# Side-chain swaps in a minibinder against a gamma-glutamylcyclotransferase family protein

Target sequence: MTDRSLPFFVYGTLRPGQRNHAHFLGGHCARIQPAVLPGALLHEGPGYPYLVADPDPRRRVHGELVTVRPGEFAQVLAALDLLEECRPDGSGLYVRRPLPVTVTTADSSTDTGATGTPGPGPTEQVTAWVYLAGPDEAARLRANPAPIASGSWPDPR

Starting binder, 94 residues: NDEDERLLQVLITRAERLILRILFKGRWDEDDDEKAEELLREFEEFYAEEKERPEEEGEESQEELIREILKAMRAFKKALKWLKKKLKKKSEEN

Modelled complex:
């Protein structure tokens, strides 16, 4: 009935400060941590990025690990799957996969004042839900790539 | 309510993505027709469901949501028409 309750790795329009964050994640997050996804390549799309798996583990995508507030996971998951046009058979615009993501120490959260709650530490791998380009878009991107070399969207240059 | 506003944003976002993908591709495929019609049906169903919902609580926000759904649906239809004309004109130039 329900998928596992995991954090989400966000790298595009769902990132804090990007256009879909407030509507879909605003007020629903218990924690947001800087993170990287290895073995993936970020491509420029028409106003939003695509993420594609890549066999080179040195290719990395930068984003945030978002932990949803207790009791709100099913609601958030359903809304994000609708937004990303996911289908159970994997034929949608995006597909959702559980992937290992590494929490980084580059953020300013080293002394946030939160006490007692053990979250993932620096360099810890965490399994997260990740939305990747669906099969049609992945094939188009392999044939006509638009890589974002920085691995960050929006591209800082 | 918040769920309805999120659903409207979902439909608007999916409409924008479809238009942008077709424009980026530079061509209109039969799959695009199916996707556009499916999305229009989802707008129409959302509109119909909101219009049938009782106004027992004096909700001005329900009327505002209905207006926003109609506005988004009309804008999407206009964008689809514009895009079909643009791609036909581009094809004739080549």
């Amino acid at each position: 009935m329900t998928d596992r309750s995991l954090p989400f790795f966000v790298y595009g329009t769902l990132r804090p400060g990007q256009r879909n964050h407030a509507h879909f994640l605003g007020g629903h997050c218990a924690r947001i941590q800087p993170a990287v996804l290895p073995g993936a390549l970020l491509h420029e799309g028409p106003g939003y990025p695509y993420l594609v798996a890549d066999p080179d583990p040195r290719r990395r995508v930068h984003g945030e690990l978002v932990t949803v507030r207790p009791g709100e996971f099913a609601q958030v998951l359903a809304a994000l799957d609708l937004l990303e046009e996911c289908r159970p058979d994997g034929s949608g615009l995006y597909v959702r996969r559980p992937l290992p993501v590494t929490v980084t120490t580059a953020d300013s959260s080293t002394d946030t004042g939160a006490t007692g709650t053990p979250g993932p530490g620096p360099t810890e791998q965490v399994t997260a839900w990740v939305y990747l380009a669906g099969p049609d878009e992945a094939a188009r991107l392999r044939a006509n790539p638009a890589p974002i070399a920085s691995g960050s969207w929006p591209d800082p240059r | 309510n918040d769920e309805d506003e999120r659903l409207l944003q979902v439909l608007i976002t999916r409409a924008e993505r479809l238009i942008l993908r077709i424009l980026f591709k530079g061509r209109w495929d039969e799959d695009d027709d199916e996707k556009a019609e499916e999305l229009l049906r989802e707008f129409e169903e959302f509109y119909a469901e909101e219009k049938e919902r009782p106004e027992e609580e004096g909700e001005e926000s329900q009327e505002e949501l209905i207006r926003e759904i109609l506005k988004a649906m009309r804008a999407f239809k206009k964008a689809l028409k514009w895009l079909k004309k643009k791609l036909k004109k581009k094809s004739e130039e080549n």

The target, a gamma-glutamylcyclotransferase family protein, presents helical residues such as H23, F24, L82, L83 and E84, the strand residue Y48, and the loop residues P46, E85 and L93. The binder lays its first helix across this mix of nonpolar and acidic side chains.

Every structure and outcome here is computed, and nothing has been measured. Each variant is compared with the template, the best design so far. Residues belong to the binder unless assigned to the target.

## R14N/E38I

R14, in helix 1, rests against target E85, while E38, in helix 2, has no lasting target contact. With R14N/E38I in place, the binder is predicted to underperform the template. No reliable complex emerges. Asparagine may be too short at position 14, but the isoleucine could also be responsible.

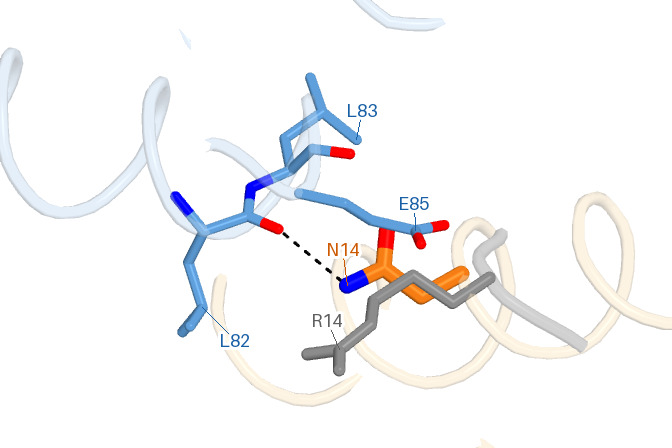
R14N near target L82, L83 and E85, with the old side chain gray, the new one orange and target residues blue. Throughout, dashed lines are the polar contacts of just the one model drawn; the description keeps to bonds found in a majority of the models.

## L20K/K25Y

In helix 1, L20 lies on target P46 and K25 makes no stable contact. L20K/K25Y likely favors complex formation, and the variant becomes the template. K20 still meets P46, despite nearing the positive target R19, and Y25 grazes target E137. F24 also settles against P46. Lysine's methylene chain can plausibly stand in for leucine while tyrosine extends the interface, though their shares are unknown.

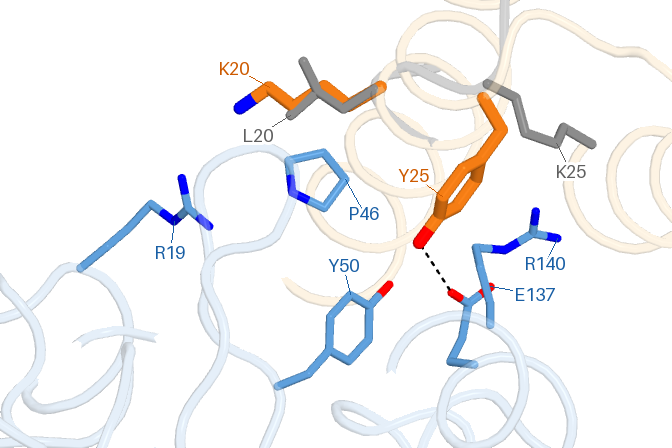
L20K/K25Y with target R19, P46, Y50, E137 and R140.

## V10A/R17V

V10 sits against target F24, L82 and L83. R17 touches target Y48 and L93, hydrogen-bonds to the L83 backbone, and forms salt bridges with E84 and E85. V10A/R17V is expected to impair binding. The variant cannot be placed with confidence. Valine cannot supply arginine's polar bonds, which makes R17V the likelier cause.

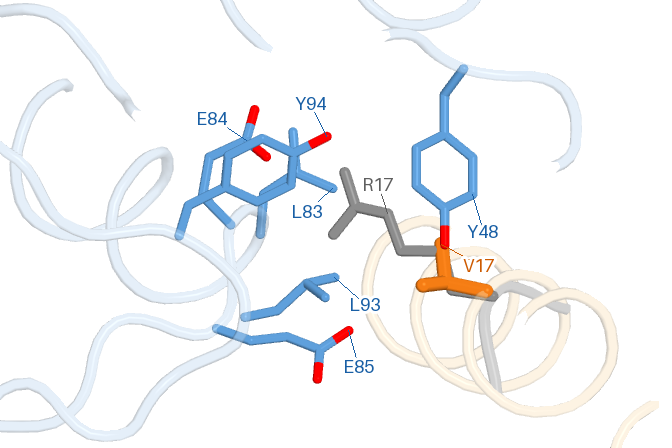
R17V, overlaid on the template's pose, among target Y48, L83, E84, E85, L93 and Y94.

## R17V/R21L

R17 holds that network, and R21, one turn along, pairs with target E137 while lying near the like charge of target R140. For the binder carrying R17V/R21L, predicted association is strongly disfavored relative to the template. Its position on the target is uncertain. Removing both positive charges probably leaves this acidic stretch without partners.

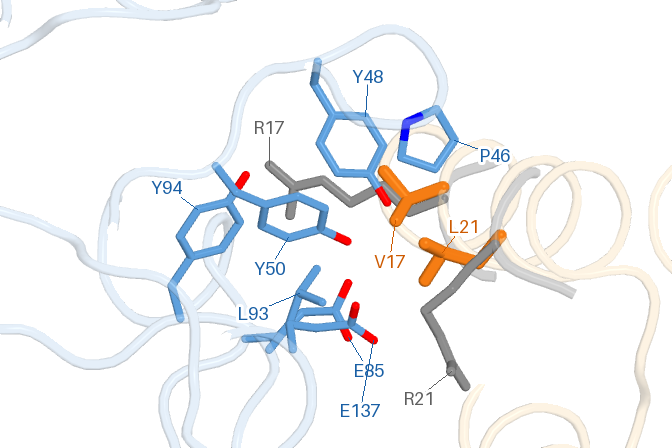
R17V/R21L, overlaid on the template's pose, near target P46, Y48, Y50, E85, L93 and E137.

## R17I/K20V/Y25D

R17 bridges target E84 and E85, K20 lies on target P46, and Y25 brushes target E137. In terms of binding, R17I/K20V/Y25D presumably makes the binder far inferior to the template. No dependable arrangement is found. Isoleucine cannot form salt bridges and aspartate might repel E137, but the three swaps cannot be separated.

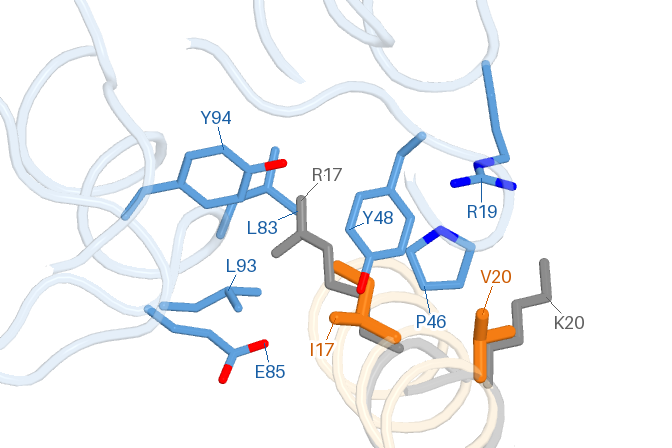
R17I/K20V, overlaid on the template's pose, near target R19, P46, Y48, L83 and E85.

## R27V/E38Q

The loop residue R27 has no regular target partner, whereas E38 in this template forms a salt bridge with target R87. The swaps are expected to have essentially no effect on affinity, and the template stays. Neither new residue holds a contact. The bridge therefore seems dispensable, as exposed ion pairs often are.

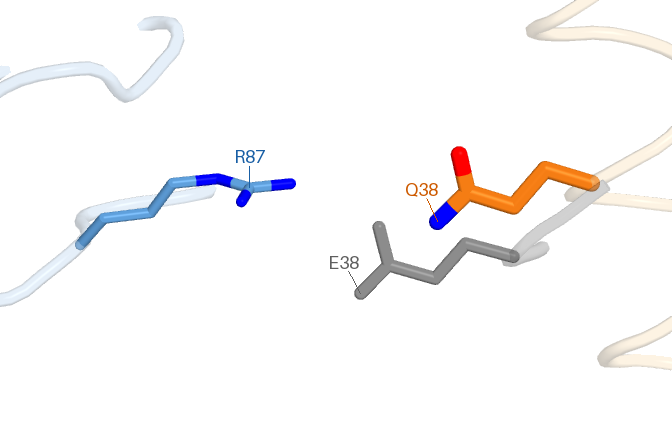
E38Q beside target R87.

## R14A/R17N

R14 leans on target E85, and R17 reaches target E84, E85 and the L83 backbone. With R14A/R17N in place, the binder is predicted to fall far short of the template. The complex is poorly defined. Asparagine is polar but short and neutral, so polarity alone may not suffice at position 17, although R14A could contribute.

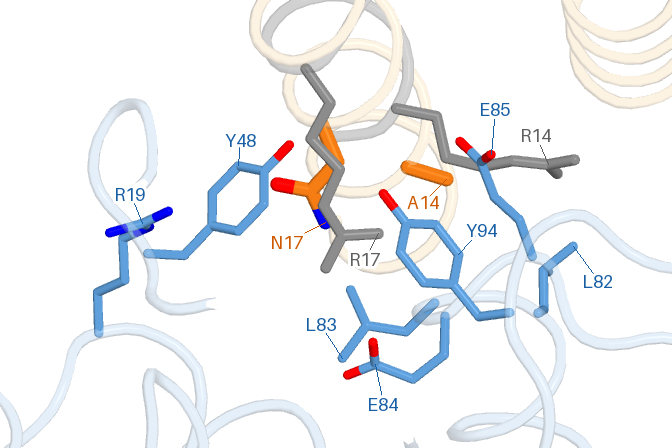
R14A/R17N near target Y48, L82, L83, E84 and E85.

## R6M/V10A/A79S

R6 touches target F24, and V10 meets target F24, L82 and L83. The binder's A79, in helix 3, has no steady partner. R6M/V10A/A79S likely favors complex formation by a wide margin, and all three swaps enter the template.

M6 spreads over target F24, H28 and A79, A10 keeps valine's partners, and S79 stays unengaged. New hydrogen bonds join D2 to target Q75 and T13 to target N20. Flexible, uncharged methionine plausibly suits this largely nonpolar patch, and alanine may let the helix settle more snugly. The gain also points to R17V as the problem in V10A/R17V.

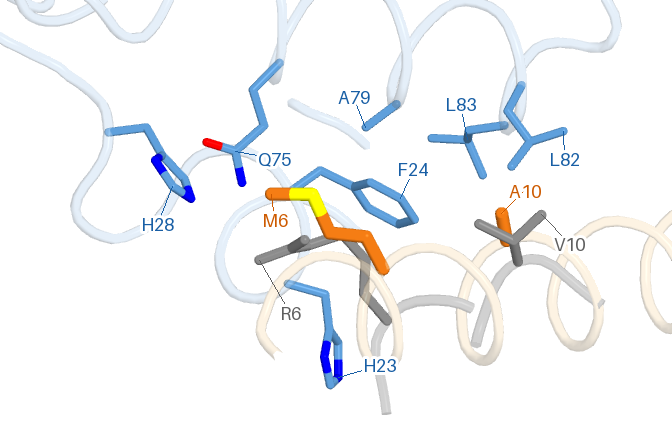
R6M/V10A against target H23, F24, H28, A79, L82 and L83.

## M6R/K20L/R67K

M6 covers target F24, H28 and A79, K20 meets target P46, and R67, in helix 3, is unengaged. M6R/K20L/R67K is expected to impair binding severely. R6 touches target H23 and F24 and hydrogen-bonds to H28, but no longer reaches target A79. L20 keeps P46 and K67 stays free. Elsewhere, D2 loses target Q75 and D31 nears the like-charged target D136. Poorer nonpolar coverage at position 6 is one possible cause.

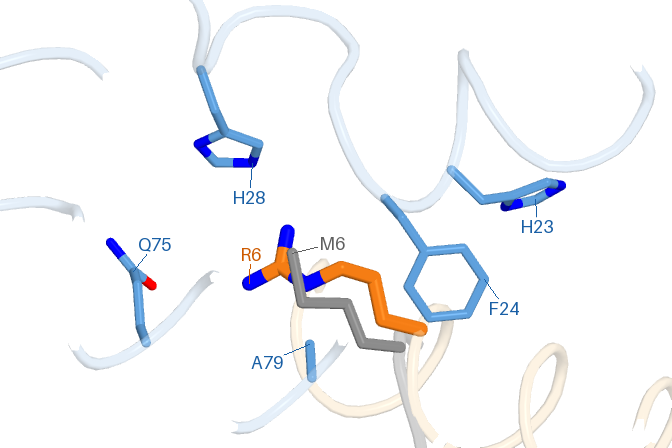
M6R with target H23, F24, H28, Q75 and A79.

## M6L/R14K/E38S

M6 lies on the patch around target F24, R14 on target E85, and E38 pairs with target R87. For the binder carrying M6L/R14K/E38S, computed association is heavily disfavored relative to the template. No trustworthy binding geometry appears. Since E38Q was tolerated, suspicion falls more on the branched leucine or on lysine at position 14.

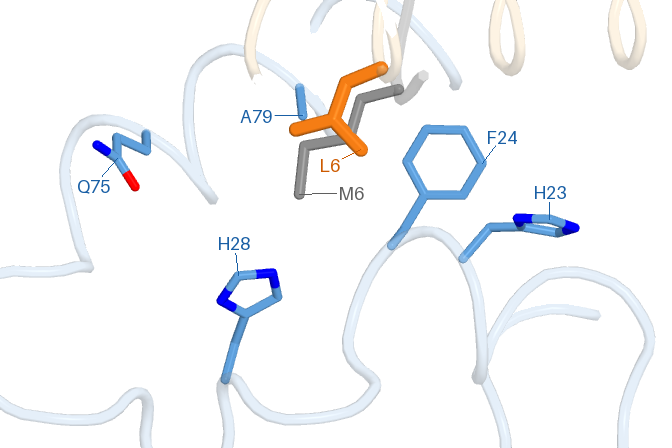
M6L near target H23, F24, H28, Q75 and A79.

## M6V/R14W

M6 spans target F24, H28 and A79, and R14 flanks target E85. M6V/R14W presumably makes the binder far inferior to the template at binding. The model cannot settle on a placement. Valine may lack methionine's reach, tryptophan may crowd the interface, or both.

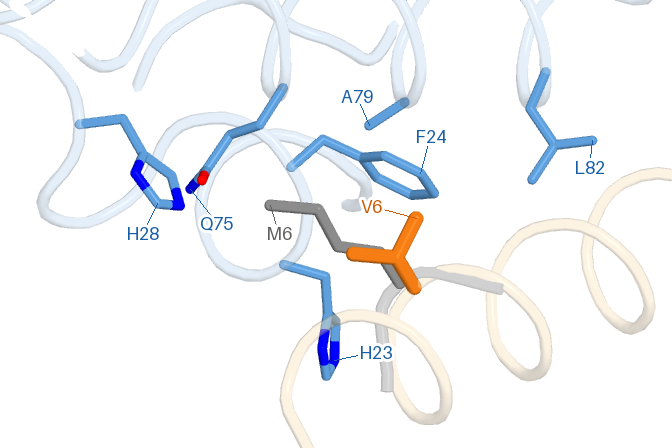
M6V near target H23, F24, H28, A79 and L82.

## K20H/K35I

K20 rests on target P46, while K35, in helix 2, makes no persistent contact. The predicted effect on affinity is strongly detrimental. H20 still meets P46 and I35 remains unengaged, but R21 loses its salt bridge to target E137 and R27 approaches the positive target R140. These indirect shifts may matter, as contacts at the swapped positions do not explain the loss.

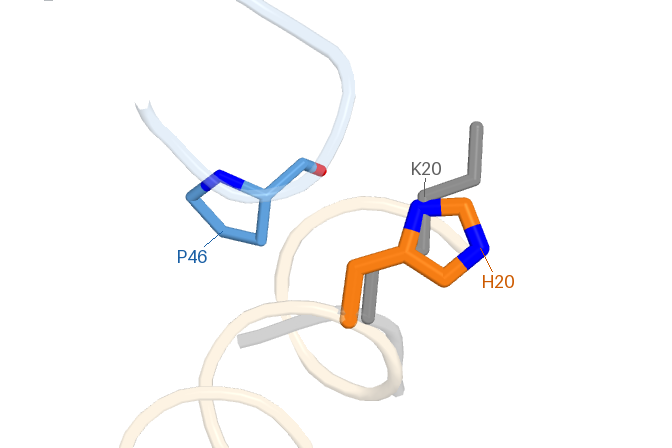
K20H beside target P46.

## T13I/F24A

T13 hydrogen-bonds to target N20 and touches target L83, and the binder's F24 lies on target P46. With T13I/F24A in place, the binder is predicted to outperform the template, and replaces it.

I13 gives up the hydrogen bond but fits against target R19, N20 and L83, and A24 still reaches P46. L7 now meets target L82, and R21 moves from the vicinity of target R140 onto L93, although K20 nears target R19. Broader packing and a slight repositioning of the helix probably account for the gain, which belongs to the pair.

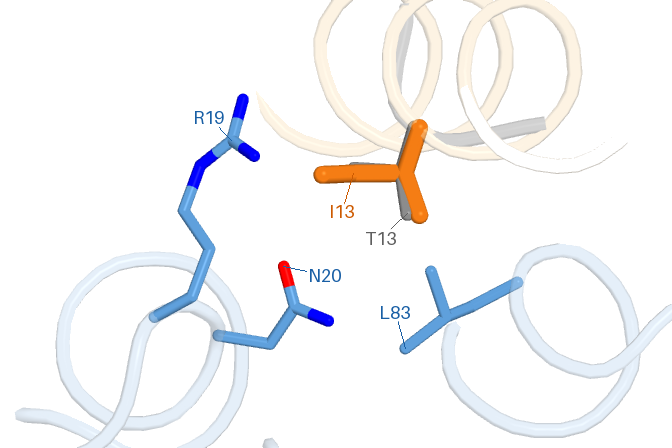
T13I against target R19, N20 and L83.

## R14Q/E42D

R14 leans on target E85, and E42, in helix 2, only skims target L82. R14Q/E42D likely leaves complex formation unaffected and is not carried forward. Q14 keeps E85 and adds a hydrogen bond to the target's L82 backbone, while D42 loses touch. Position 14 apparently needs no positive charge when a fairly long polar side chain is present.

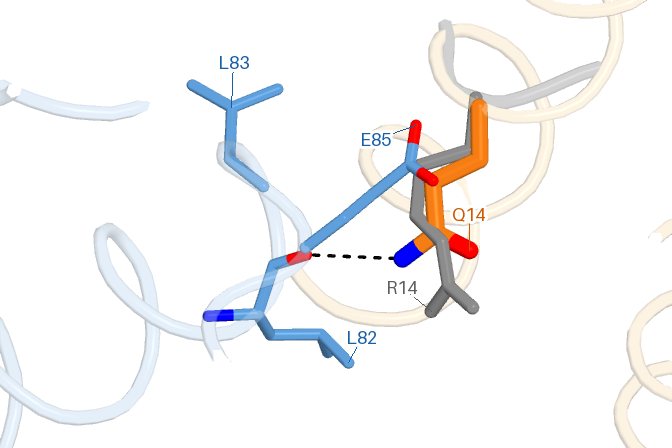
R14Q with target L82, L83 and E85.

## R21V/E38R

R21 lies on target L93, and E38 pairs with target R87. R21V/E38R is expected to weaken binding greatly. V21 only grazes target P46, Y48 and Y50, and R38 faces the like charge of R87. R14 gains a salt bridge to target E85, but R17 loses its own. I13 also parts from target N20, and Y25 loses a hydrogen bond to target E137. Lost reach and charge repulsion may together unsettle the interface.

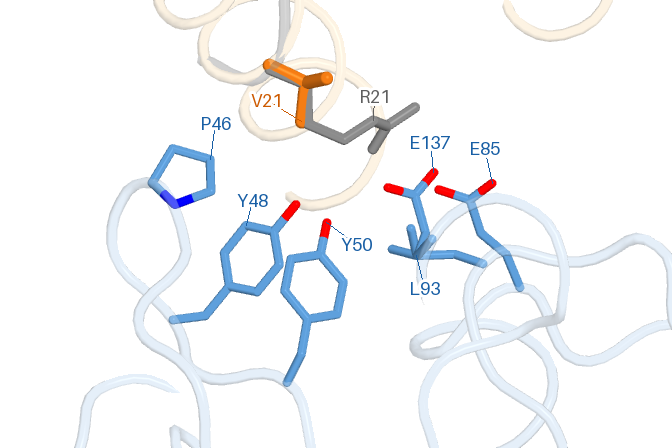
R21V near target P46, Y48, Y50, L93 and E137.

## L11Y/L70K

Neither L11, in helix 1, nor L70, in helix 3, has a sustained target contact. For the binder carrying L11Y/L70K, predicted association is on par with the template, which is retained. Y11 reaches target L82, K70 stays free, and D2 loses its hydrogen bond to target Q75. The gain and loss may cancel, or both may be minor.

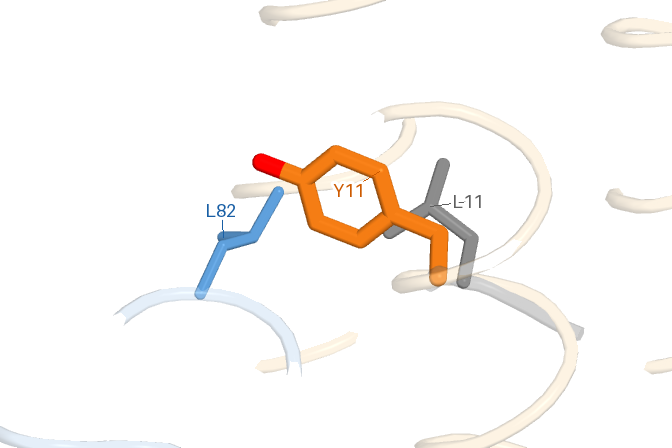
L11Y beside target L82.

## What the predictions favor

The best design carries R6M/V10A/T13I/L20K/F24A/K25Y/A79S. It has a confidently modelled interface and is predicted to bind far better than the starting binder.

Final sequence: NDEDEMLLQALIIRAERLIKRILAYGRWDEDDDEKAEELLREFEEFYAEEKERPEEEGEESQEELIREILKAMRAFKKSLKWLKKKLKKKSEEN

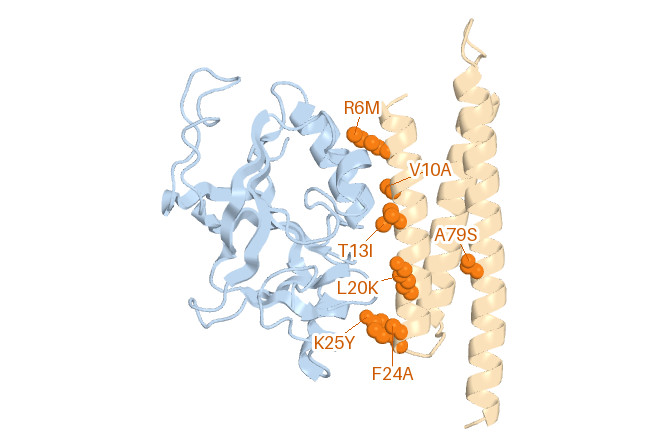
The final complex, with the target pale blue, the binder pale orange and side chains that differ from the start as orange spheres.

Helix 1 carries nearly the whole interface. Against target F24, L82, L83 and their neighbors, the predictions favor nonpolar side chains of graded size: flexible methionine at position 6, small alanine at 10 and isoleucine at 13. Against target E84 and E85, they favor arginine at 17, which combines packing, a backbone hydrogen bond and salt bridges. Every variant lacking it lost a well-defined complex.

Farther along, the favored set is lysine at 20 and alanine at 24 on target P46, arginine at 21 on target L93, and tyrosine at 25, which hydrogen-bonds to target E137 and lies against R140. Position 14 accepts arginine or glutamine, and position 38 seems not to need its salt bridge.

The predictions argue against replacing R17 or K20, putting arginine or a branched residue at 6, shortening R21, and facing target R87 with a positive charge. Because every variant combines swaps, these preferences remain inferences, with R17 the best supported.